User: My target is a bacterial four helix bundle protein: MKRSIAYDKAFKFSTRIVKLYKYLCSEKKEFVLSKQILRSGTSIGANLKEGLYGQSKKDFISKLSISLKEAAETEYWIDLLFETDYIEERMAISLKNDLVEIIKILTSSLKTSKNNLENS

My starting binder is a nanobody: QVQLQESGGGLVQPGGSLRLSCAASGFSFRASYFSWVRQAPGEGREWVSTIYLGPSNTYYADSVKGRFTIARDNVKNTLYLLMDSLKSDDTAVYYCARTRHALSGPDYWGQGTQVTVSS

Predicted structure:
């Protein structure tokens, strides 16, 4: 795979998560939940990057699965931050829109990769 | 109390069009994801379409791509399914459903509305 659309989107999402972290720290004085979403949100791209340089299809599937779990956790943190009034609805919707696009790509990639492994 | 109420079903000839509506209440509509799912007589439920939070963040089953359009009205708290080029295979009870998590199935369902496509 010469270029990964999923990785490019996950990296852009990670930059938004870093900005969210800075906002929560500076404007909301929130230092606990902000660390949780920072870790999970930036881990999506980090695990995809590791998967792109893995030595086998099984390594790639493993890293895709981890990225998907981190994405699901990030969805939880966005919902919690919104339900507790740390972020406004516009921000929550925008972040979840980007995140869902990544989730759909990862889910499709995982399905395809598992099918290819079973057929080989 | 979460409520989802479908309407707009009916009898239509092949090639015809229908618009289904789903009125929602008792929860944050604009923070929720929604799906249409259908069930033909004697068959299991078949996922039709899902809309997430963005107006273009929509997904369709292969069997309805290009013919059906899912939409949401966050002011009226109403979900729509615009069905064009209807076929006899589209005959089913259509349910709207709420989903709270992108990787989970629906947690609330409407009562359904019958769509019948016959000549």
């Amino acid at each position: 795979m010469k270029r990964s659309i999923a990785y490019d989107k996950a990296f852009k999402f990670s930059t938004r998560i870093v900005k969210l972290y800075k906002y929560l720290c500076s404007e909301k004085k929130e230092f606990v939940l902000s660390k949780q979403i920072l870790r999970s949100g930036t881990s999506i791209g980090a695990n995809l990057k590791e998967g792109l340089y893995g030595q086998s299809k099984k390594d790639f599937i493993s890293k895709l699965s981890i990225s998907l779990k981190e994405a699901a956790e990030t969805e939880y943190w966005i919902d919690l931050l919104f339900e507790t009034d740390y972020i406004e609805e516009r921000m929550a919707i925008s972040l979840k829109n980007d995140l869902v696009e990544i989730i759909k790509i990862l889910t499709s990639s995982l399905k395809t990769s598992k099918n290819n492994l079973e057929n080989s | 109390q979460v409520q989802l109420q479908e309407s707009g079903g009916g009898l239509v000839q092949p090639g015809g069009s229908l618009r289904l509506s789903c009125a929602a209440s008792g929860f944050s509509f604009r923070a929720s994801y929604f799906s249409w799912v259908r069930q033909a007589p004697g068959e299991g439920r078949e996922w039709v379409s899902t809309i997430y939070l963005g107006p273009s963040n929509t997904y369709y089953a292969d069997s309805v791509k290009g013919r059906f359009t899912i939409a949401r009205d966050n002011v009226k708290n109403t979900l729509y399914l615009l069905m064009d080029s209807l076929k006899s295979d589209d005959t089913a009870v259509y349910y709207c459903a709420r989903t709270r998590h992108a990787l989970s199935g629906p947690d609330y369902w409407g009562q359904g509305t019958q769509v019948t496509v016959s000549s």

Where does it sit?

Reply: On a helical face that includes target L68, E75, E89 and the stretch from I93 to K104. Numbering is sequential along each chain, not by an antibody scheme. All structures and binding effects here come from prediction, not laboratory measurement.

User: Binder Y33 hydrogen-bonds to target E75 and lies against K96 and V100. Binder A102 touches target I103, and its backbone bonds to E75. What would you anticipate from Y33R+A102L?

Reply: A large predicted decline. The model cannot place this variant reliably, so no contacts explain it.

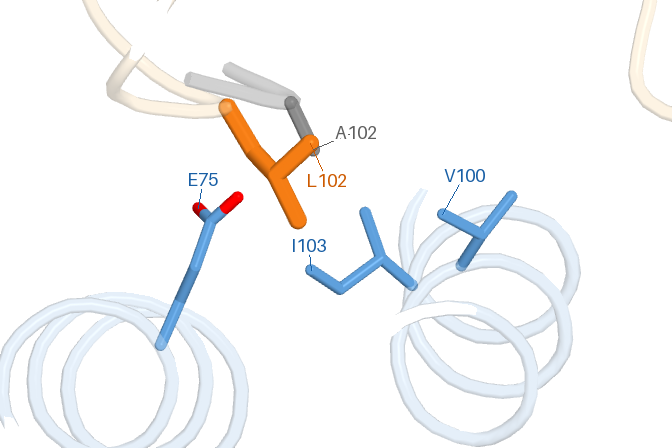
A102L beside target E75, V100 and I103, with the old side chain gray, the new one orange and target residues blue. Here and below, any dashes link polar atoms that lie close in one sampled model; the text follows the consensus of the predictions, so the two can differ.

User: Binder L53 rests on target I93 and K96, which binder Y33's ring also borders. Does Y33V+L53I enhance affinity?

Reply: No, predicted affinity is greatly diminished, with no dependable pose. Valine cannot make tyrosine's hydrogen bond, which may contribute.

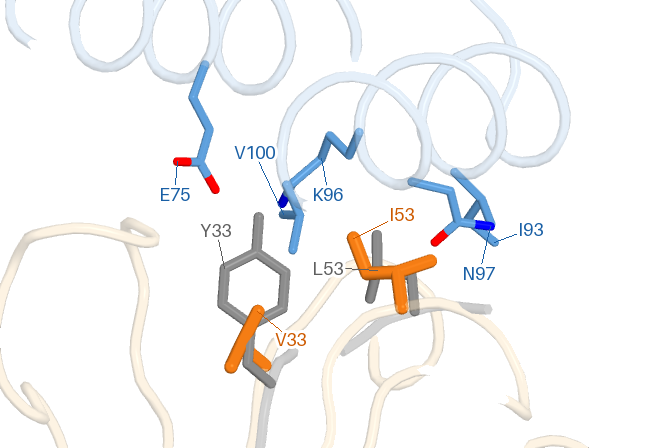
Y33V+L53I near target E75, I93, K96 and V100.

User: Binder Y52 touches target V100, and binder H101 grazes target E75 and D79. What happens with Y52R+H101F?

Reply: Binding probably improves greatly, making this the running best. Binder R52 still touches target V100, while the phenylalanine lies against E75, Y76 and D79, plausibly covering that patch better. Binder R100 also gains a salt bridge to target D79, amid other shifts, so neither edit earns sole credit.

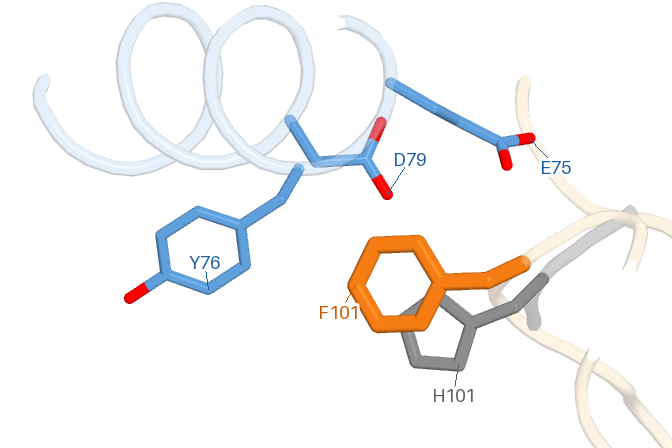
H101F beside target E75, Y76 and D79.

User: Binder Y33 bonds to target E75, binder R52 meets target V100, and binder Y59 skims target K104. Would ordering Y33R+R52G+Y59V give me a better binder?

Reply: No, a much worse one is predicted. Binder R33 pairs with target E75 but sits near positive K96, probably offsetting the attraction. The glycine and valine make no lasting contact.

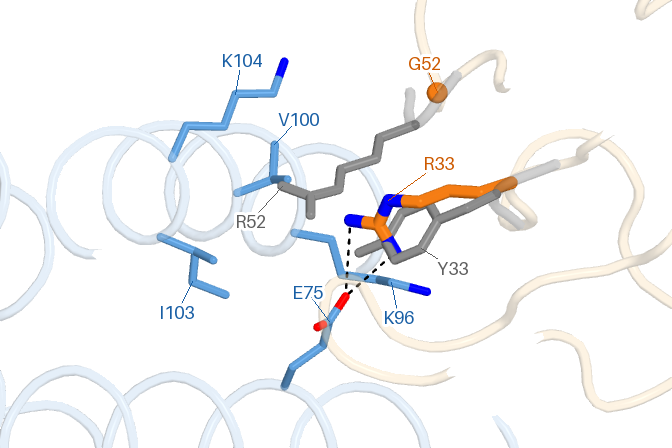
Y33R+R52G near target E75, K96, V100 and K104.

User: Binder S28 contacts target F82 and E89, binder S56's backbone bonds to target K104, and binder L103 nestles against target L68 and I103. Is S28G+S56F+L103V likely to strengthen binding?

Reply: No, it probably weakens it severely. The placement is uncertain, though valine may be too short for leucine's hydrophobic patch.

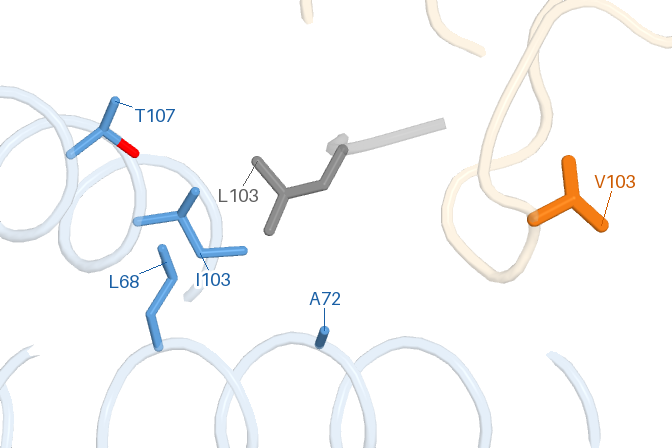
L103V, overlaid on the earlier design's pose, with target L68, A72, I103 and T107.

User: Binder R30 now leans on target I93. Does R30A+L103F, changing that same leucine, make a better binder?

Reply: No, a far worse one in the prediction. Without a trustworthy pose, the cause stays open.

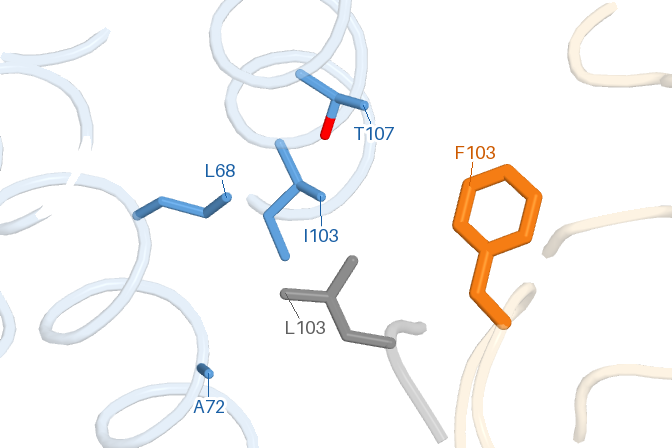
L103F, overlaid on the earlier design's pose, with target L68, A72, I103 and T107.

User: Binder A31's backbone bonds to target K96, binder R52 touches target V100, and binder G54 has no stable partner. What would you expect from A31V+R52Y+G54K?

Reply: A predicted improvement, and all three edits carry forward. Binder V31 keeps the backbone bond and adds target F82 and I93. The restored tyrosine spans target V100 and K104, and the lysine meets N97. Fuller packing is a likely reason.

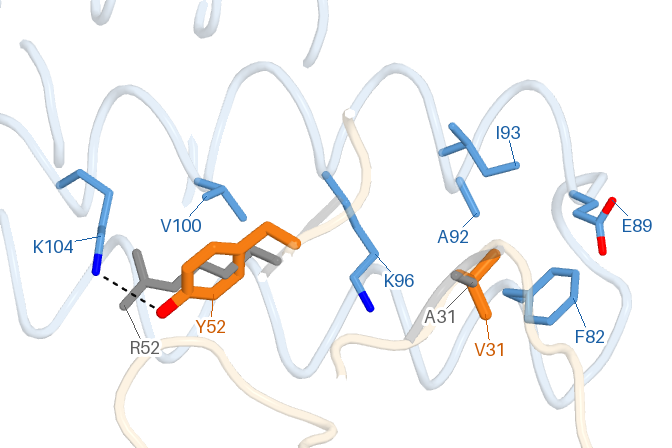
A31V+R52Y with target F82, I93, K96, V100 and K104.

User: Binder K54 now meets target N97, while binder S28 and L103 keep their partners. Does S28G+K54Q+L103D show enhanced affinity over the running best?

Reply: No, computed affinity falls sharply. The glutamine retains target N97, but the glycine gives up F82 and E89. Binder D103 trades hydrophobic contacts for a position near target E75, where like charges probably repel.

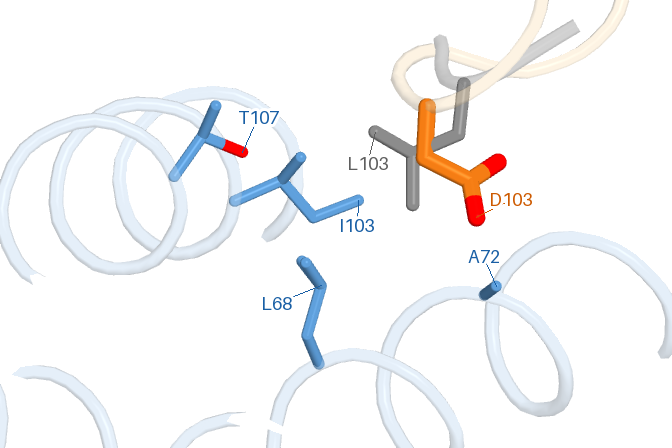
L103D beside target L68, A72, I103 and T107.

User: Binder N57 only brushes target V100, and binder A102 still contacts target E75 and I103. What happens with N57D+A102V?

Reply: Binding probably improves, and this becomes the running best. Binder D57 forms a salt bridge with target K104. Binder V102 keeps alanine's contacts and adds target V100. Both charge pairing and a snugger fit may help.

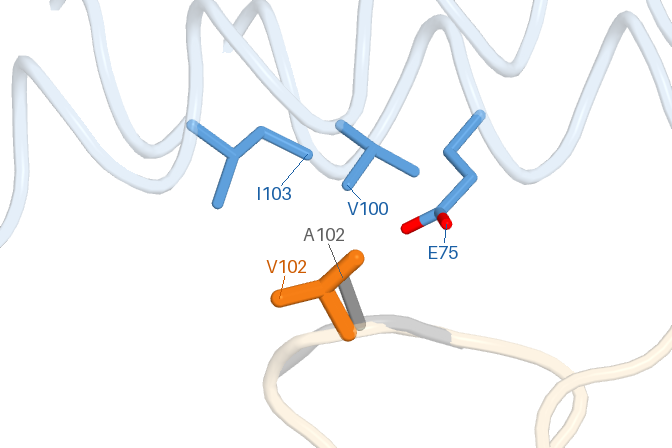
A102V beside target E75, V100 and I103.

User: Binder S28 and R30 engage target E89 by a hydrogen bond and a salt bridge, and binder Y33 bonds to target E75. Would ordering S28F+R30L+Y33V give me a better binder?

Reply: No, expect a much worse one. Binder F28 reaches target F82 and E83, and the leucine keeps I93, but the valine loses steady contact. Losing those polar links likely outweighs any added packing.

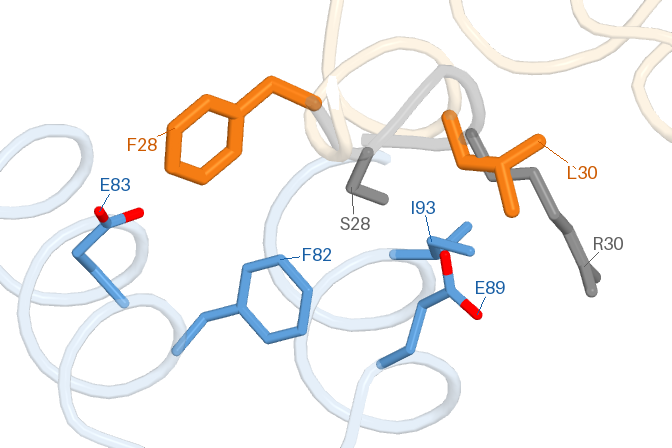
S28F+R30L with target F82, E83, E89 and I93.

User: Binder Y33 and V102 both contact target E75 and V100. Is Y33N+V102Y likely to strengthen binding?

Reply: No, it probably weakens it greatly. Binder N33 hardly reaches target E75. Binder Y102 keeps the backbone bond but loses target V100, and binder L103 leaves its patch, suggesting that the bulky ring displaces the loop.

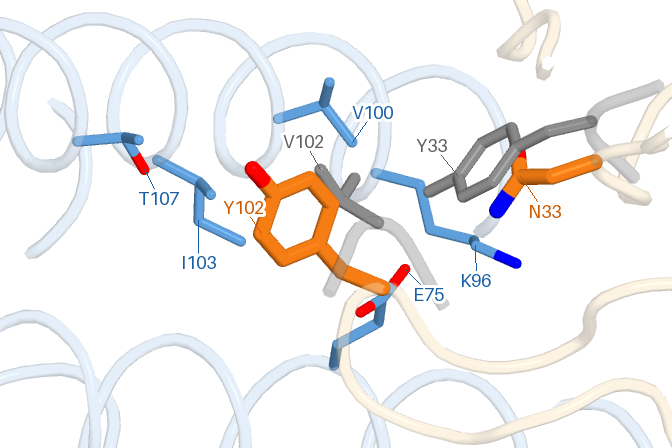
Y33N+V102Y near target E75, K96, V100 and I103.

User: Binder L53 lies against target I93, K96 and N97, and binder F101 against target E75, Y76 and D79. Does L53P+F101R make a better binder?

Reply: No, it is modelled as far worse. Binder R101 forms a salt bridge with target D79 but loses Y76, and the proline scarcely meets the helix. The charge pair apparently cannot repay the lost packing.

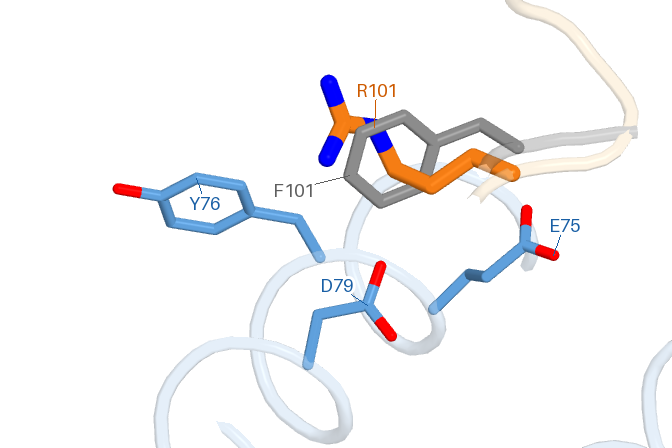
F101R beside target E75, Y76 and D79.

User: Binder V102 and L103 together cover target L68, V100 and I103. What would you anticipate from V102R+L103W?

Reply: A steep predicted decline. Binder R102 loses the backbone bond to target E75, and the tryptophan retains only I103. Neighboring binder F101 loses contacts too, so the loop may be overcrowded.

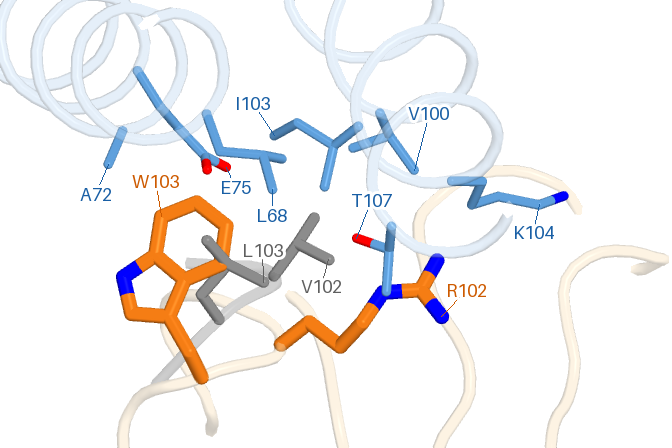
V102R+L103W near target L68, E75, V100 and I103.

User: Binder Y59 now hydrogen-bonds to target K104, while binder F101 and L103 cover the patches at target Y76 and L68. Does Y59W+F101N+L103E enhance affinity?

Reply: No, predicted affinity is much diminished. No reliable arrangement emerges, so blaming the loss of two hydrophobic side chains is only a guess.

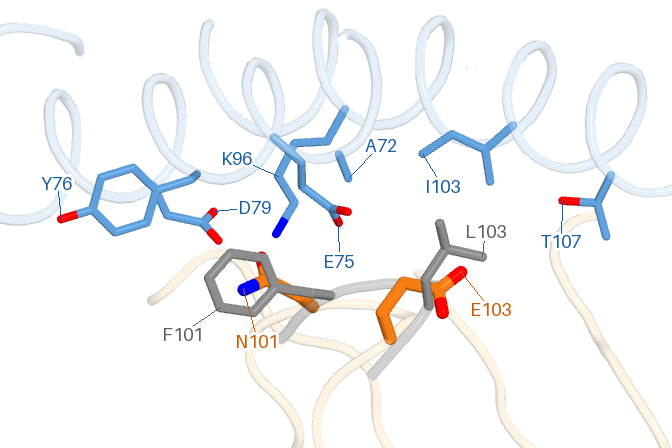
F101N+L103E with target E75, Y76, D79 and I103.

User: Binder S28 contacts target F82 and E89, and binder F101's ring reaches target D79. What happens with S28T+F101H?

Reply: Binding probably deteriorates. The threonine keeps target F82 but drops the E89 hydrogen bond, and the histidine keeps E75 and Y76 but not D79. Either loss could matter.

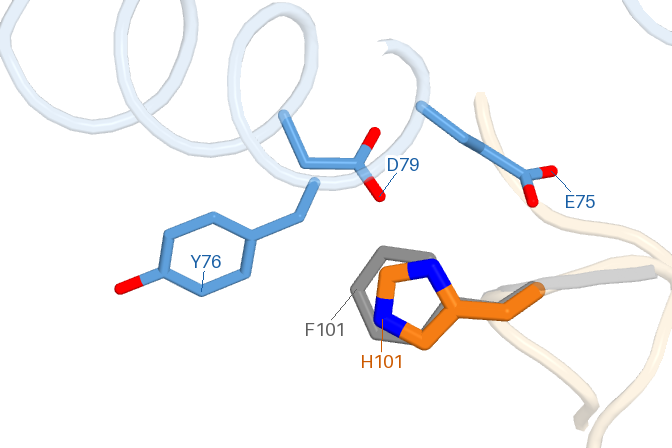
F101H beside target E75, Y76 and D79.

User: Binder Y33 and L53 share target K96 and touch V100 and I93 respectively. Would ordering Y33N+L53T give me a better binder?

Reply: No, a far worse one is expected. The threonine hydrogen-bonds to target N97, while the asparagine only grazes E75. These smaller polar side chains probably leave too much of the helix uncovered.

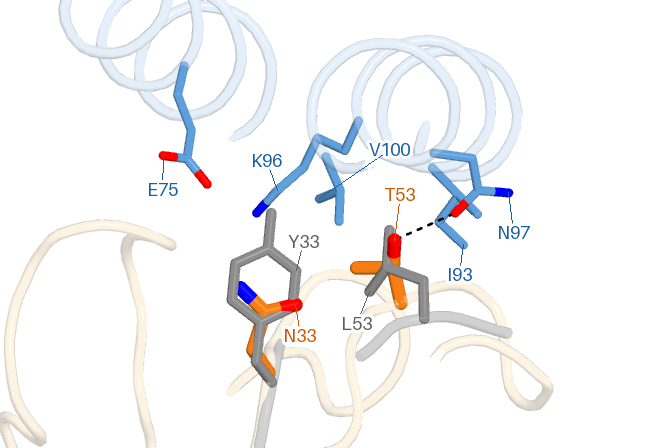
Y33N+L53T near target E75, I93, K96, N97 and V100.

User: Binder R30 pairs with target E89, and binder L53 spans target I93, K96 and N97. Is R30Y+L53V likely to strengthen binding?

Reply: No, it probably weakens it greatly. Both new residues keep their neighbors, but target E89 loses its salt bridge and its hydrogen bond to binder S28. That suggests these links matter, though the shorter valine may also cost something.

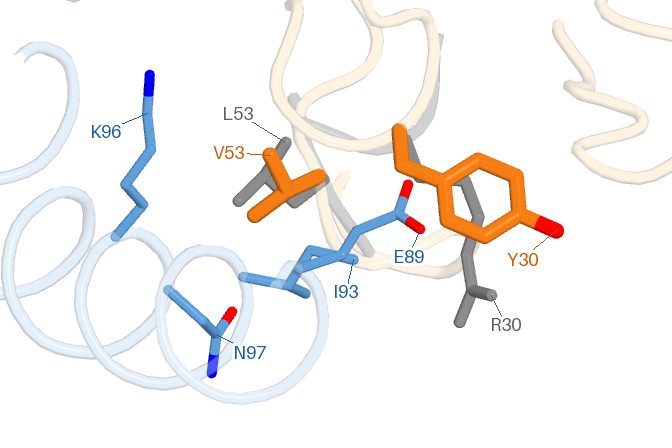
R30Y+L53V with target E89, I93, K96 and N97.

User: Binder F101 covers target E75, Y76 and D79, whereas binder S104 has no consistent contact. Does F101S+S104L make a better binder?

Reply: No, a worse one by prediction. The serine just brushes target E75, the leucine finds no partner, and binder R100 loses its salt bridge to target D79. Removing the ring is the likelier cause.

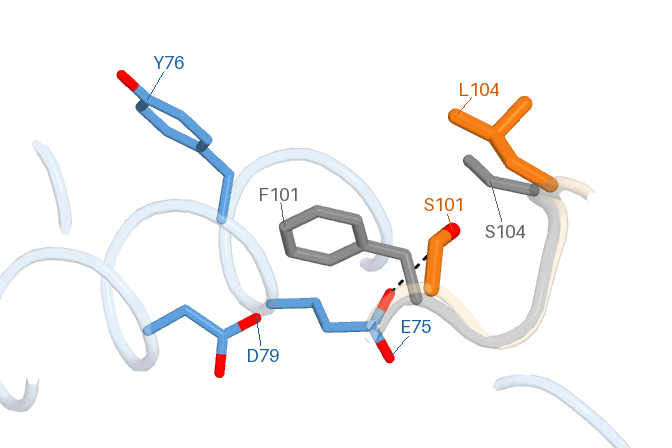
F101S+S104L beside target E75, Y76 and D79.

User: Which design comes out best overall?

Reply: The start plus A31V+G54K+N57D+H101F+A102V, confidently placed and predicted to bind far better than the start: QVQLQESGGGLVQPGGSLRLSCAASGFSFRVSYFSWVRQAPGEGREWVSTIYLKPSDTYYADSVKGRFTIARDNVKNTLYLLMDSLKSDDTAVYYCARTRFVLSGPDYWGQGTQVTVSS

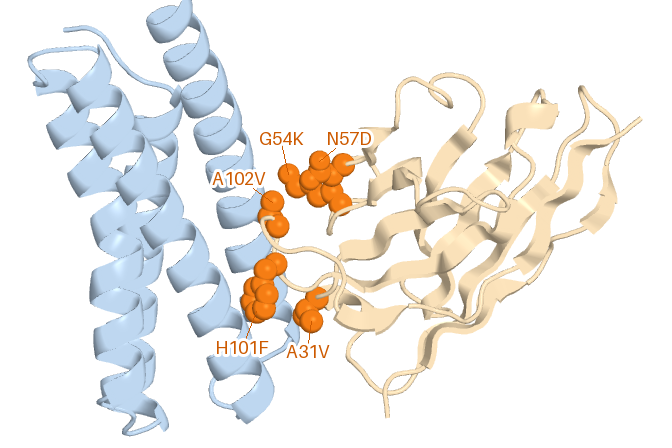
The final complex, target pale blue and binder pale orange, with side chains that differ from the start as orange spheres.

User: What does this target want from a binder?

Reply: The predictions favor closely fitted hydrophobic side chains flanked by matching charges. In binder CDR3, that means phenylalanine at 101 against target Y76, compact valine at 102 with its backbone bonded to target E75, and leucine at 103 against target L68 and I103. Binder V31, Y33, Y52 and L53 cover the target helix from I93 to K104, with Y33 also bonding to target E75.

Around these, the models favor binder S28 and R30 at target E89, binder R100 at target D79 and E83, and binder D57 and Y59 at target K104.

They disfavor replacing binder Y33 or L53, removing the charge at 30, adding large side chains at 102, and putting acidic or differently sized residues at 103. Every variant combines edits, so these single-position preferences remain inferences.